The target is a bacterial dehydrogenase of the lactate/malate family.

Target sequence: MANKITIIGAGQVGSTVAYALTLKQLASEIVIIDIIKDKAMGEAMDIRQGTPFIGPVNVRDGDYEDAKGSDIVIFTSGVGRKPGQSRLDLTQTNVDIAKSVIPVITKACPNALYVIVANPVDILTYQFIKMSGIPASRIFGTG

Starting binder: MSELEFYARFLEEYARSIKNPEVREKKERIARDFREKVDSLSPGIARTYVRIIVVLYLLFNPDGLPAEYLKEIGRRYL

Modelled complex:
Amino acid sequence: MANKITIIGAGQVGSTVAYALTLKQLASEIVIIDIIKDKAMGEAMDIRQGTPFIGPVNVRDGDYEDAKGSDIVIFTSGVGRKPGQSRLDLTQTNVDIAKSVIPVITKACPNALYVIVANPVDILTYQFIKMSGIPASRIFGTG
Amino acid sequence: MSELEFYARFLEEYARSIKNPEVREKKERIARDFREKVDSLSPGIARTYVRIIVVLYLLFNPDGLPAEYLKEIGRRYL
Repeated sequence: MANKITIIGAGQVGSTVAYALTLKQLASEIVIIDIIKDKAMGEAMDIRQGTPFIGPVNVRDGDYEDAKGSDIVIFTSGVGRKPGQSRLDLTQTNVDIAKSVIPVITKACPNALYVIVANPVDILTYQFIKMSGIPASRIFGTG
Repeated sequence: MSELEFYARFLEEYARSIKNPEVREKKERIARDFREKVDSLSPGIARTYVRIIVVLYLLFNPDGLPAEYLKEIGRRYL
């Protein structure tokens, strides 16, 4: 009975998850957060336009302050591979993004369950455990 | 069947459906990790977590399973 879910990342993975959670009525409140604010706002607006036909879910974009009180945080953050980028370069970029986010989101949501979807999932899961005060028992990588 | 057992069964059944032994073993470890950790969660949060995992596997089909099998999983576990 999770009432509030925050999704970190409004890329294809995060937006698809947010939409699916709305369709399945798995939360009453969904906060979408992205470093590119217009992406989060656009995805939240798109999903909200559908909720009169689906059921009551409060879907909004927000900052990390808006994530406070979330029962579950789903981390999907990362950028797509740019032309000329190696897999190692992309991994380092996504690791650096996670390093900037982890302290802020885990401070805002110290009691949440963390679901790590972003790649490389094993590395990012380890980073969450190491960089936060969140018990390992509340941090799940999806593999 | 307890709520924990119901959801853990999804992860195990999903893992068993994977033909590649390395991928299957990885998914079996995920099922064991869930069982070891989930008792620290409220039943409601544990239920929502597994439903999120079902949704993720159905949406992205990361292991390339047949569509008919994924439809059955969705019907049974969502």

All structures and effects on binding here are computed predictions, not measurements.

The first trial changes binder Gly64 to Ala, which, per the model, probably leaves recognition of the target intact. Neither residue makes steady contact from this loop, so the extra methyl group seems to matter little, although binder Lys27 loses its hydrogen bond to the backbone of target Gly143. The starting design remains the baseline, the best design so far.

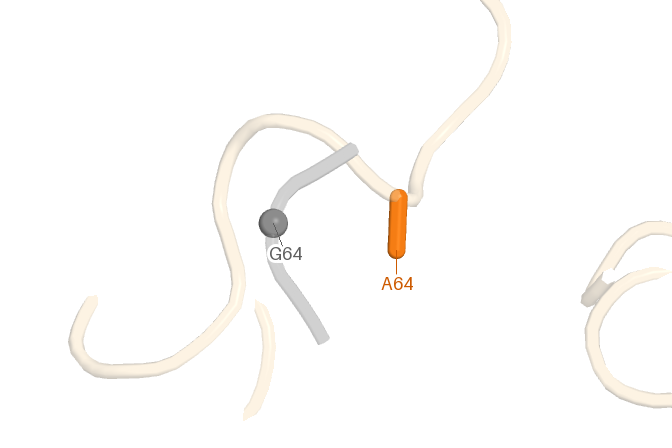
Gly64 to Ala, with no target residue near enough to draw; close-ups show the old side chain in gray, the new in orange and target residues in blue. Each close-up shows one of several predicted models, with close polar atoms joined by dashes; the text goes by what most predictions agree on, which may be fewer bonds.

Next, binder Lys37 to Tyr vs. the baseline: predicted weaker. From helix 2, the lysine hydrogen bonds to the backbone of target Ala136 and Ile139 and lies against Ser137 and Phe140. The variant has no reliable pose, perhaps because a rigid ring cannot reach backbone carbonyls as a flexible amine can. Lys37 stays.

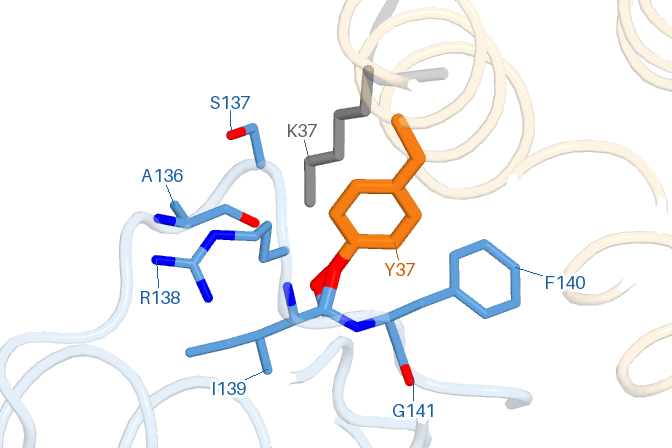
Lys37 to Tyr, with target residues Ala136 through Gly141.

If binder Lys27 to Asp goes ahead, the baseline is expected to be much the better binder. This helix 2 lysine donates a hydrogen bond to the backbone of target Gly143, and with Asp the model cannot place the binder confidently. That bond disappeared harmlessly in the first trial, so the shorter, oppositely charged side chain may be the real problem. The change is dropped.

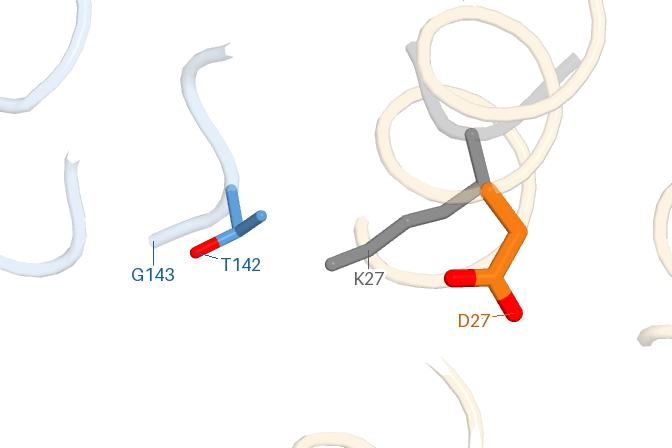
Lys27 to Asp, with target Thr142 and Gly143.

By the model's reckoning, the binder's Phe34 to Val variant binds far more weakly than the baseline. Phe34, in helix 2, only grazes target Phe140, which hardly explains why the variant has no dependable pose. The large ring may also support the binder's own core, and it is retained.

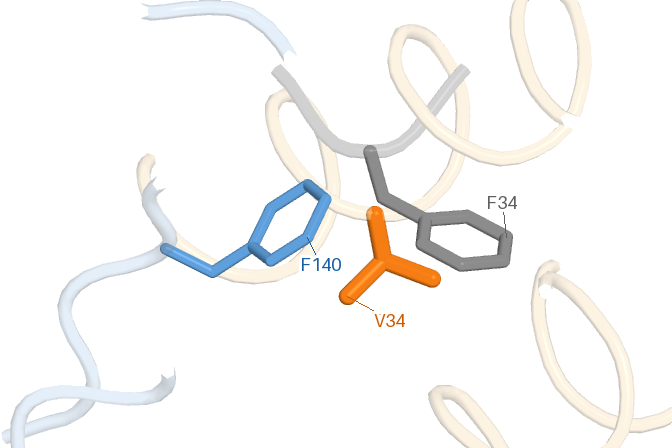
Phe34 to Val, with target Phe140.

As for binder Asn61 to Phe, it improves predicted affinity. The asparagine, in the loop after helix 3, has no steady partner, while the ring brushes target Thr142. Binder Thr48 gains a hydrogen bond to target Asn3 and binder Ile52 reaches target Ile5, though some packing on target Ala2, Leu113 and Val115 is lost. The gain may come from this reseating as much as from the ring. Phe61 joins the baseline.

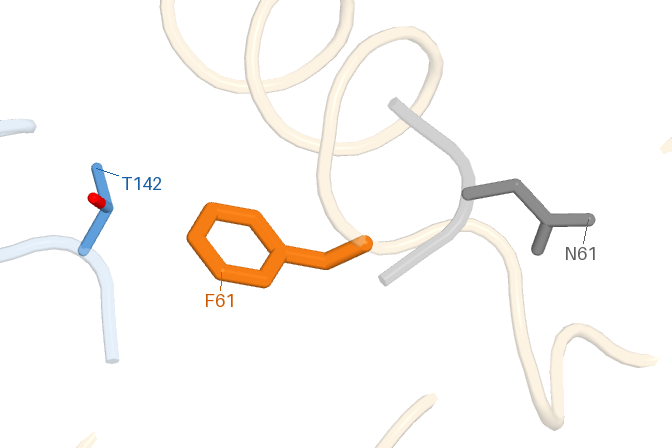
Asn61 to Phe, with target Thr142.

Per the model, binder Leu41 to His together with Phe61 to Ile probably impairs recognition severely. Leu41, in the loop before helix 3, rests on target Leu113, and Phe61 skims target Thr142. No convincing pose remains. A polar imidazole could suit a leucine partner poorly, but the two effects cannot be separated. Neither change is kept.

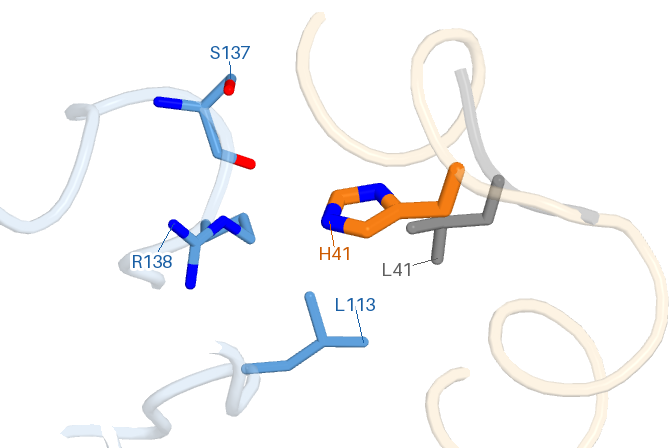
Leu41 to His, with target Leu113, Ser137 and Arg138.

Binder Arg51 to Ile vs. the baseline: predicted far weaker. The arginine extends from helix 3 to lie on target Leu26, whereas the variant cannot be docked with confidence. Although isoleucine is hydrophobic, its short, branched shape may lack the reach. Arg51 stays.

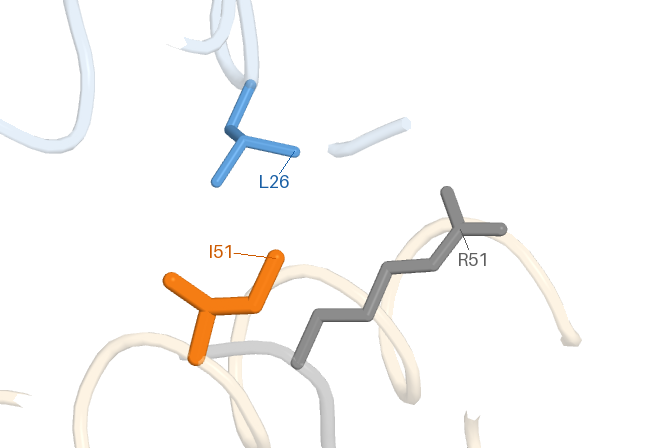
Arg51 to Ile, with target Leu26.

If binder Ile45 to Thr is made, the baseline should, by prediction, bind far better. Ile45, early in helix 3, sits against target Asp71 and Ile72. Threonine keeps the branching but is smaller and polar, plausibly a poor cover for Ile72, and the pose becomes uncertain. The change is discarded.

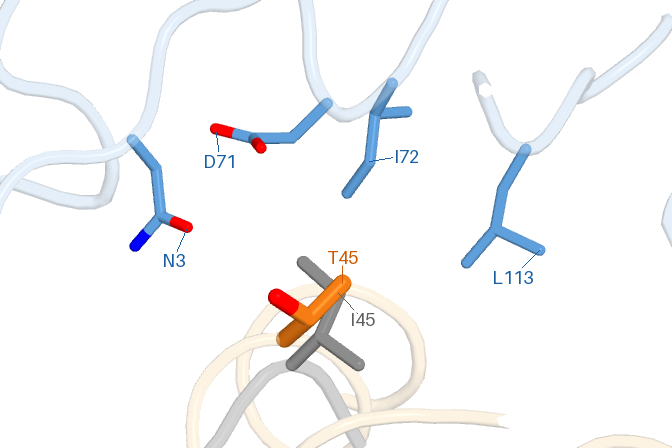
Ile45 to Thr, with target Asn3, Asp71, Ile72 and Leu113.

By the model's reckoning, binder Lys37 to Tyr, now alongside Phe61, gives a weaker binder than the baseline. Tyrosine holds no steady contact, giving up the lysine's backbone hydrogen bond to target Ile139 and its packing on Ser137 and Phe140. Binder Tyr49 picks up target Tyr114 and Val115, apparently without making up the loss. The baseline stands.

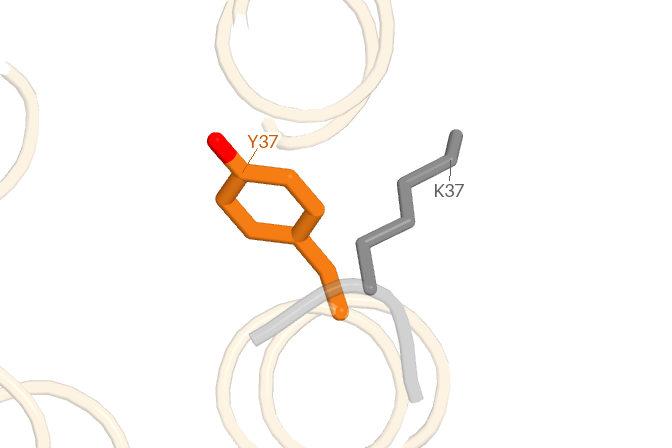
Lys37 to Tyr, with the old binder laid onto the new pose and no target residue near enough to draw.

Taking binder Val38 to Ala with Ser40 to His sharply weakens predicted affinity. Of the old and new residues at these helix 2 positions, only His40 holds a contact, with target Ser137. Elsewhere, binder Phe34, Tyr49 and Ile52 lose target Phe140, Ile72 and Leu21, respectively. Trimming Val38 might loosen the binder's helix packing, but neither change is tested alone. The pair is dropped.

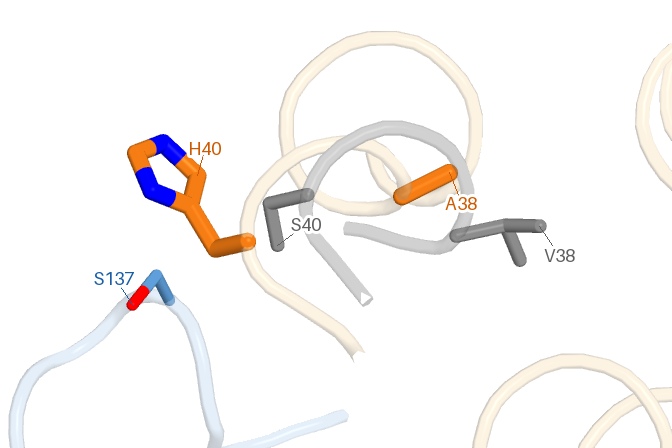
Ser40 to His and Val38 to Ala, with target Ser137.

Per the model, binder Tyr57 to Met probably impairs recognition. From helix 3, the tyrosine lies on target Thr142 and hydrogen bonds to the Gly143 backbone. Methionine has no hydroxyl and keeps neither contact, and binder Leu11, Ile30 and Phe34 all lose target Phe140. The ring may help seat this side of the binder, and Tyr57 stays.

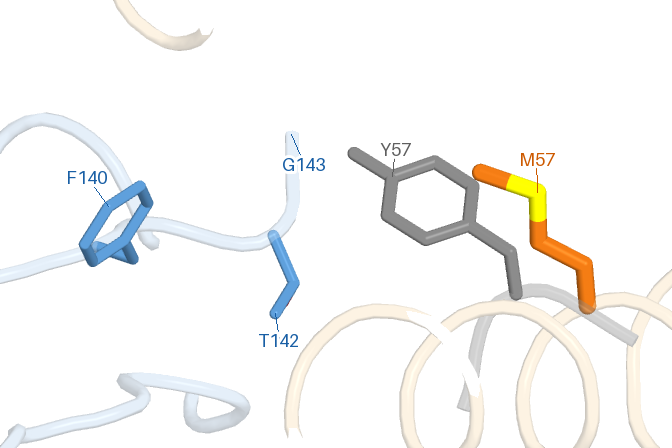
Tyr57 to Met, with target Phe140, Thr142 and Gly143.

Binder Arg51 to Phe vs. the baseline: predicted about equivalent. The ring keeps target Leu26 and adds Ala20, Leu21 and Lys24, while binder Ile52 loses target Ile5 and binder Leu11 loses target Phe140. Given the isoleucine result, reach seems to matter more here than charge, but broader contact brings no clear gain. The baseline keeps Arg51.

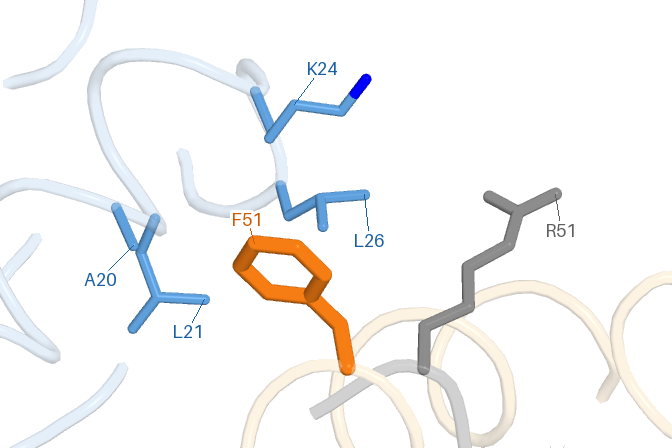
Arg51 to Phe, with target Ala20, Leu21, Lys24 and Leu26.

If binder Ser40 to His and Ala67 to Ser go ahead, the model expects the baseline to be outperformed. His40 again reaches target Ser137, which serine did not, while loop position 67 has no steady contact either way. Binder Lys37 regains its bond to the target Ala136 backbone, and binder Arg29 replaces Lys26 in a salt bridge with target Asp122. Neither change can be credited alone, but His40 is evidently tolerable, which points to Ala38 as the earlier liability. Both enter the baseline.

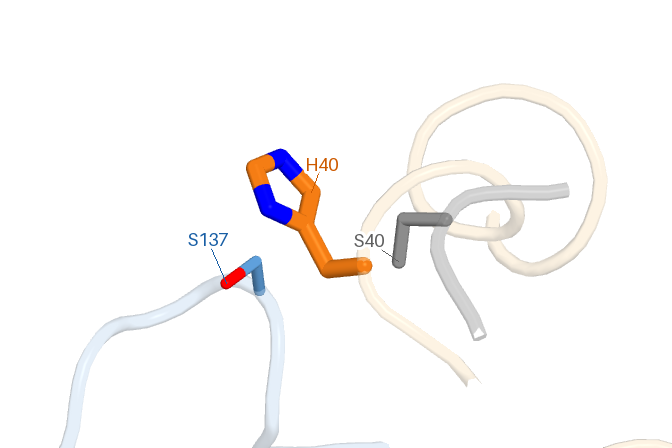
Ser40 to His, with target Ser137.

By the model's reckoning, the variant with binder Ile30 to His and Ile52 to Val is a weaker binder than the baseline. In helix 2, His30 loses the isoleucine's contact with target Thr142. In helix 3, Ile52 sits on target Ile72 and Ile74, whereas the smaller valine only skims Ile5, Leu21, Leu26 and Ile74. Either loss of hydrophobic packing could be responsible, and both isoleucines stay.

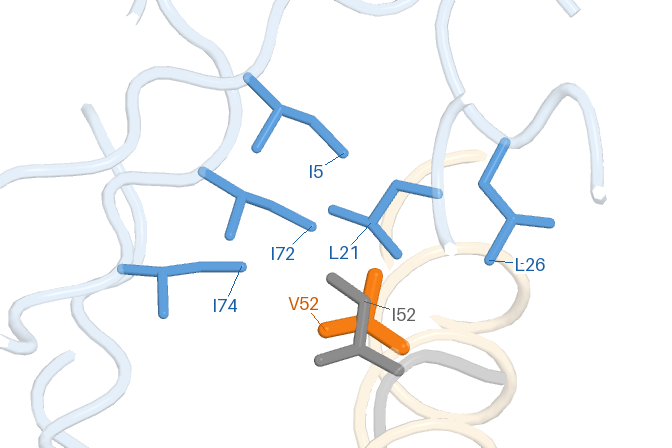
Ile52 to Val, with target Ile5, Leu21, Leu26, Ile72 and Ile74.

Combining binder Lys37 to Tyr with Thr48 to Ile greatly weakens predicted affinity. Thr48, in helix 3, hydrogen bonds to the backbone of target Ala2 and touches Ala2 and Ile72. Isoleucine lacks that hydroxyl, tyrosine removes the amine serving target Ala136 and Ile139, and no trustworthy pose emerges. Since Tyr37 already fares badly alone, the cost of Ile48 is unclear. Both are rejected.

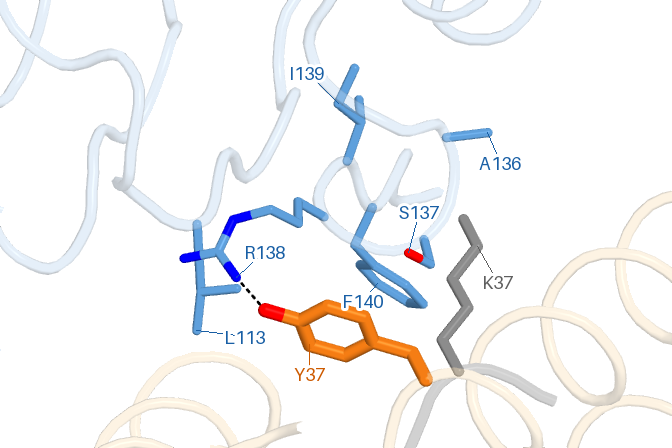
Lys37 to Tyr, with target Leu113 and Ala136 through Phe140.

Per the model, binder Leu70 to Met probably enhances recognition by a large margin. Neither side chain makes steady target contact from helix 4. Binder Tyr49 gains packing on target Leu113, and the salt bridge from binder Arg29 to target Asp122 disappears. These shifts do not explain so large a gain, though flexible methionine might let the helices settle differently. Met70 is kept.

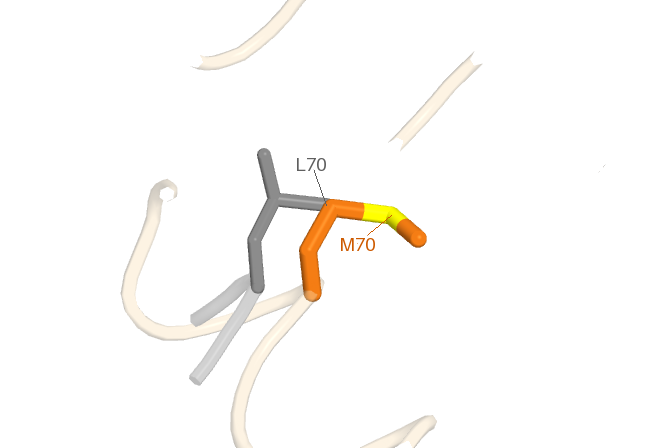
Leu70 to Met, with no target residue near enough to draw.

The best design overall carries Ser40 to His, Asn61 to Phe, Ala67 to Ser and Leu70 to Met. It has a confidently modelled interface and is predicted to bind far better than the start.

Final binder: MSELEFYARFLEEYARSIKNPEVREKKERIARDFREKVDHLSPGIARTYVRIIVVLYLLFFPDGLPSEYMKEIGRRYL

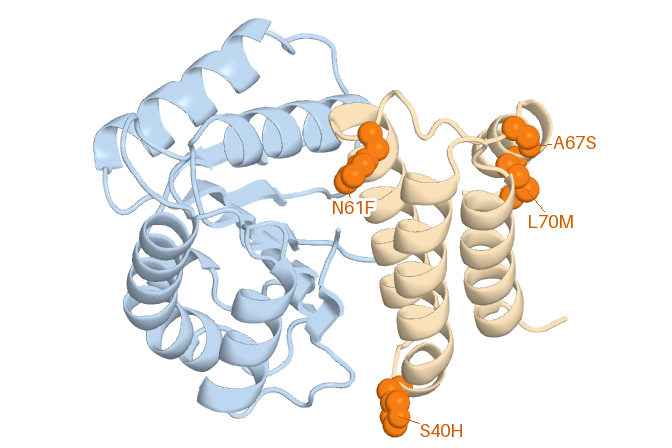
The final complex, with the target pale blue, the binder pale orange and side chains that differ from the start as orange spheres.

For this target, the predictions favor a largely hydrophobic helix 3. Binder Ile45, Tyr49 and Ile52 cover target Ile72, Ile74, Leu113, Val115 and Phe140, helped by binder Leu41. Binder Leu56, Leu59 and Phe60, never varied here, cover the target helix from Val13 to Ala20. Position 51 suits a far-reaching side chain, Arg or Phe, over target Leu26.

Among the binder's polar groups, the predictions favor Lys37 for the target backbone at Ala136 and Ile139, with Thr48 supplying a bond to target Ala2. They also favor keeping binder Lys27, Phe34, Tyr57, Phe61 and Met70, even where direct contact is light or absent. The binder changes to avoid are Tyr37, Asp27, Ile51, Met57, and smaller side chains at 34 and 45. His30, Ala38, His41, Ile48, Val52 and Ile61 are suspect, but appear only in pairs.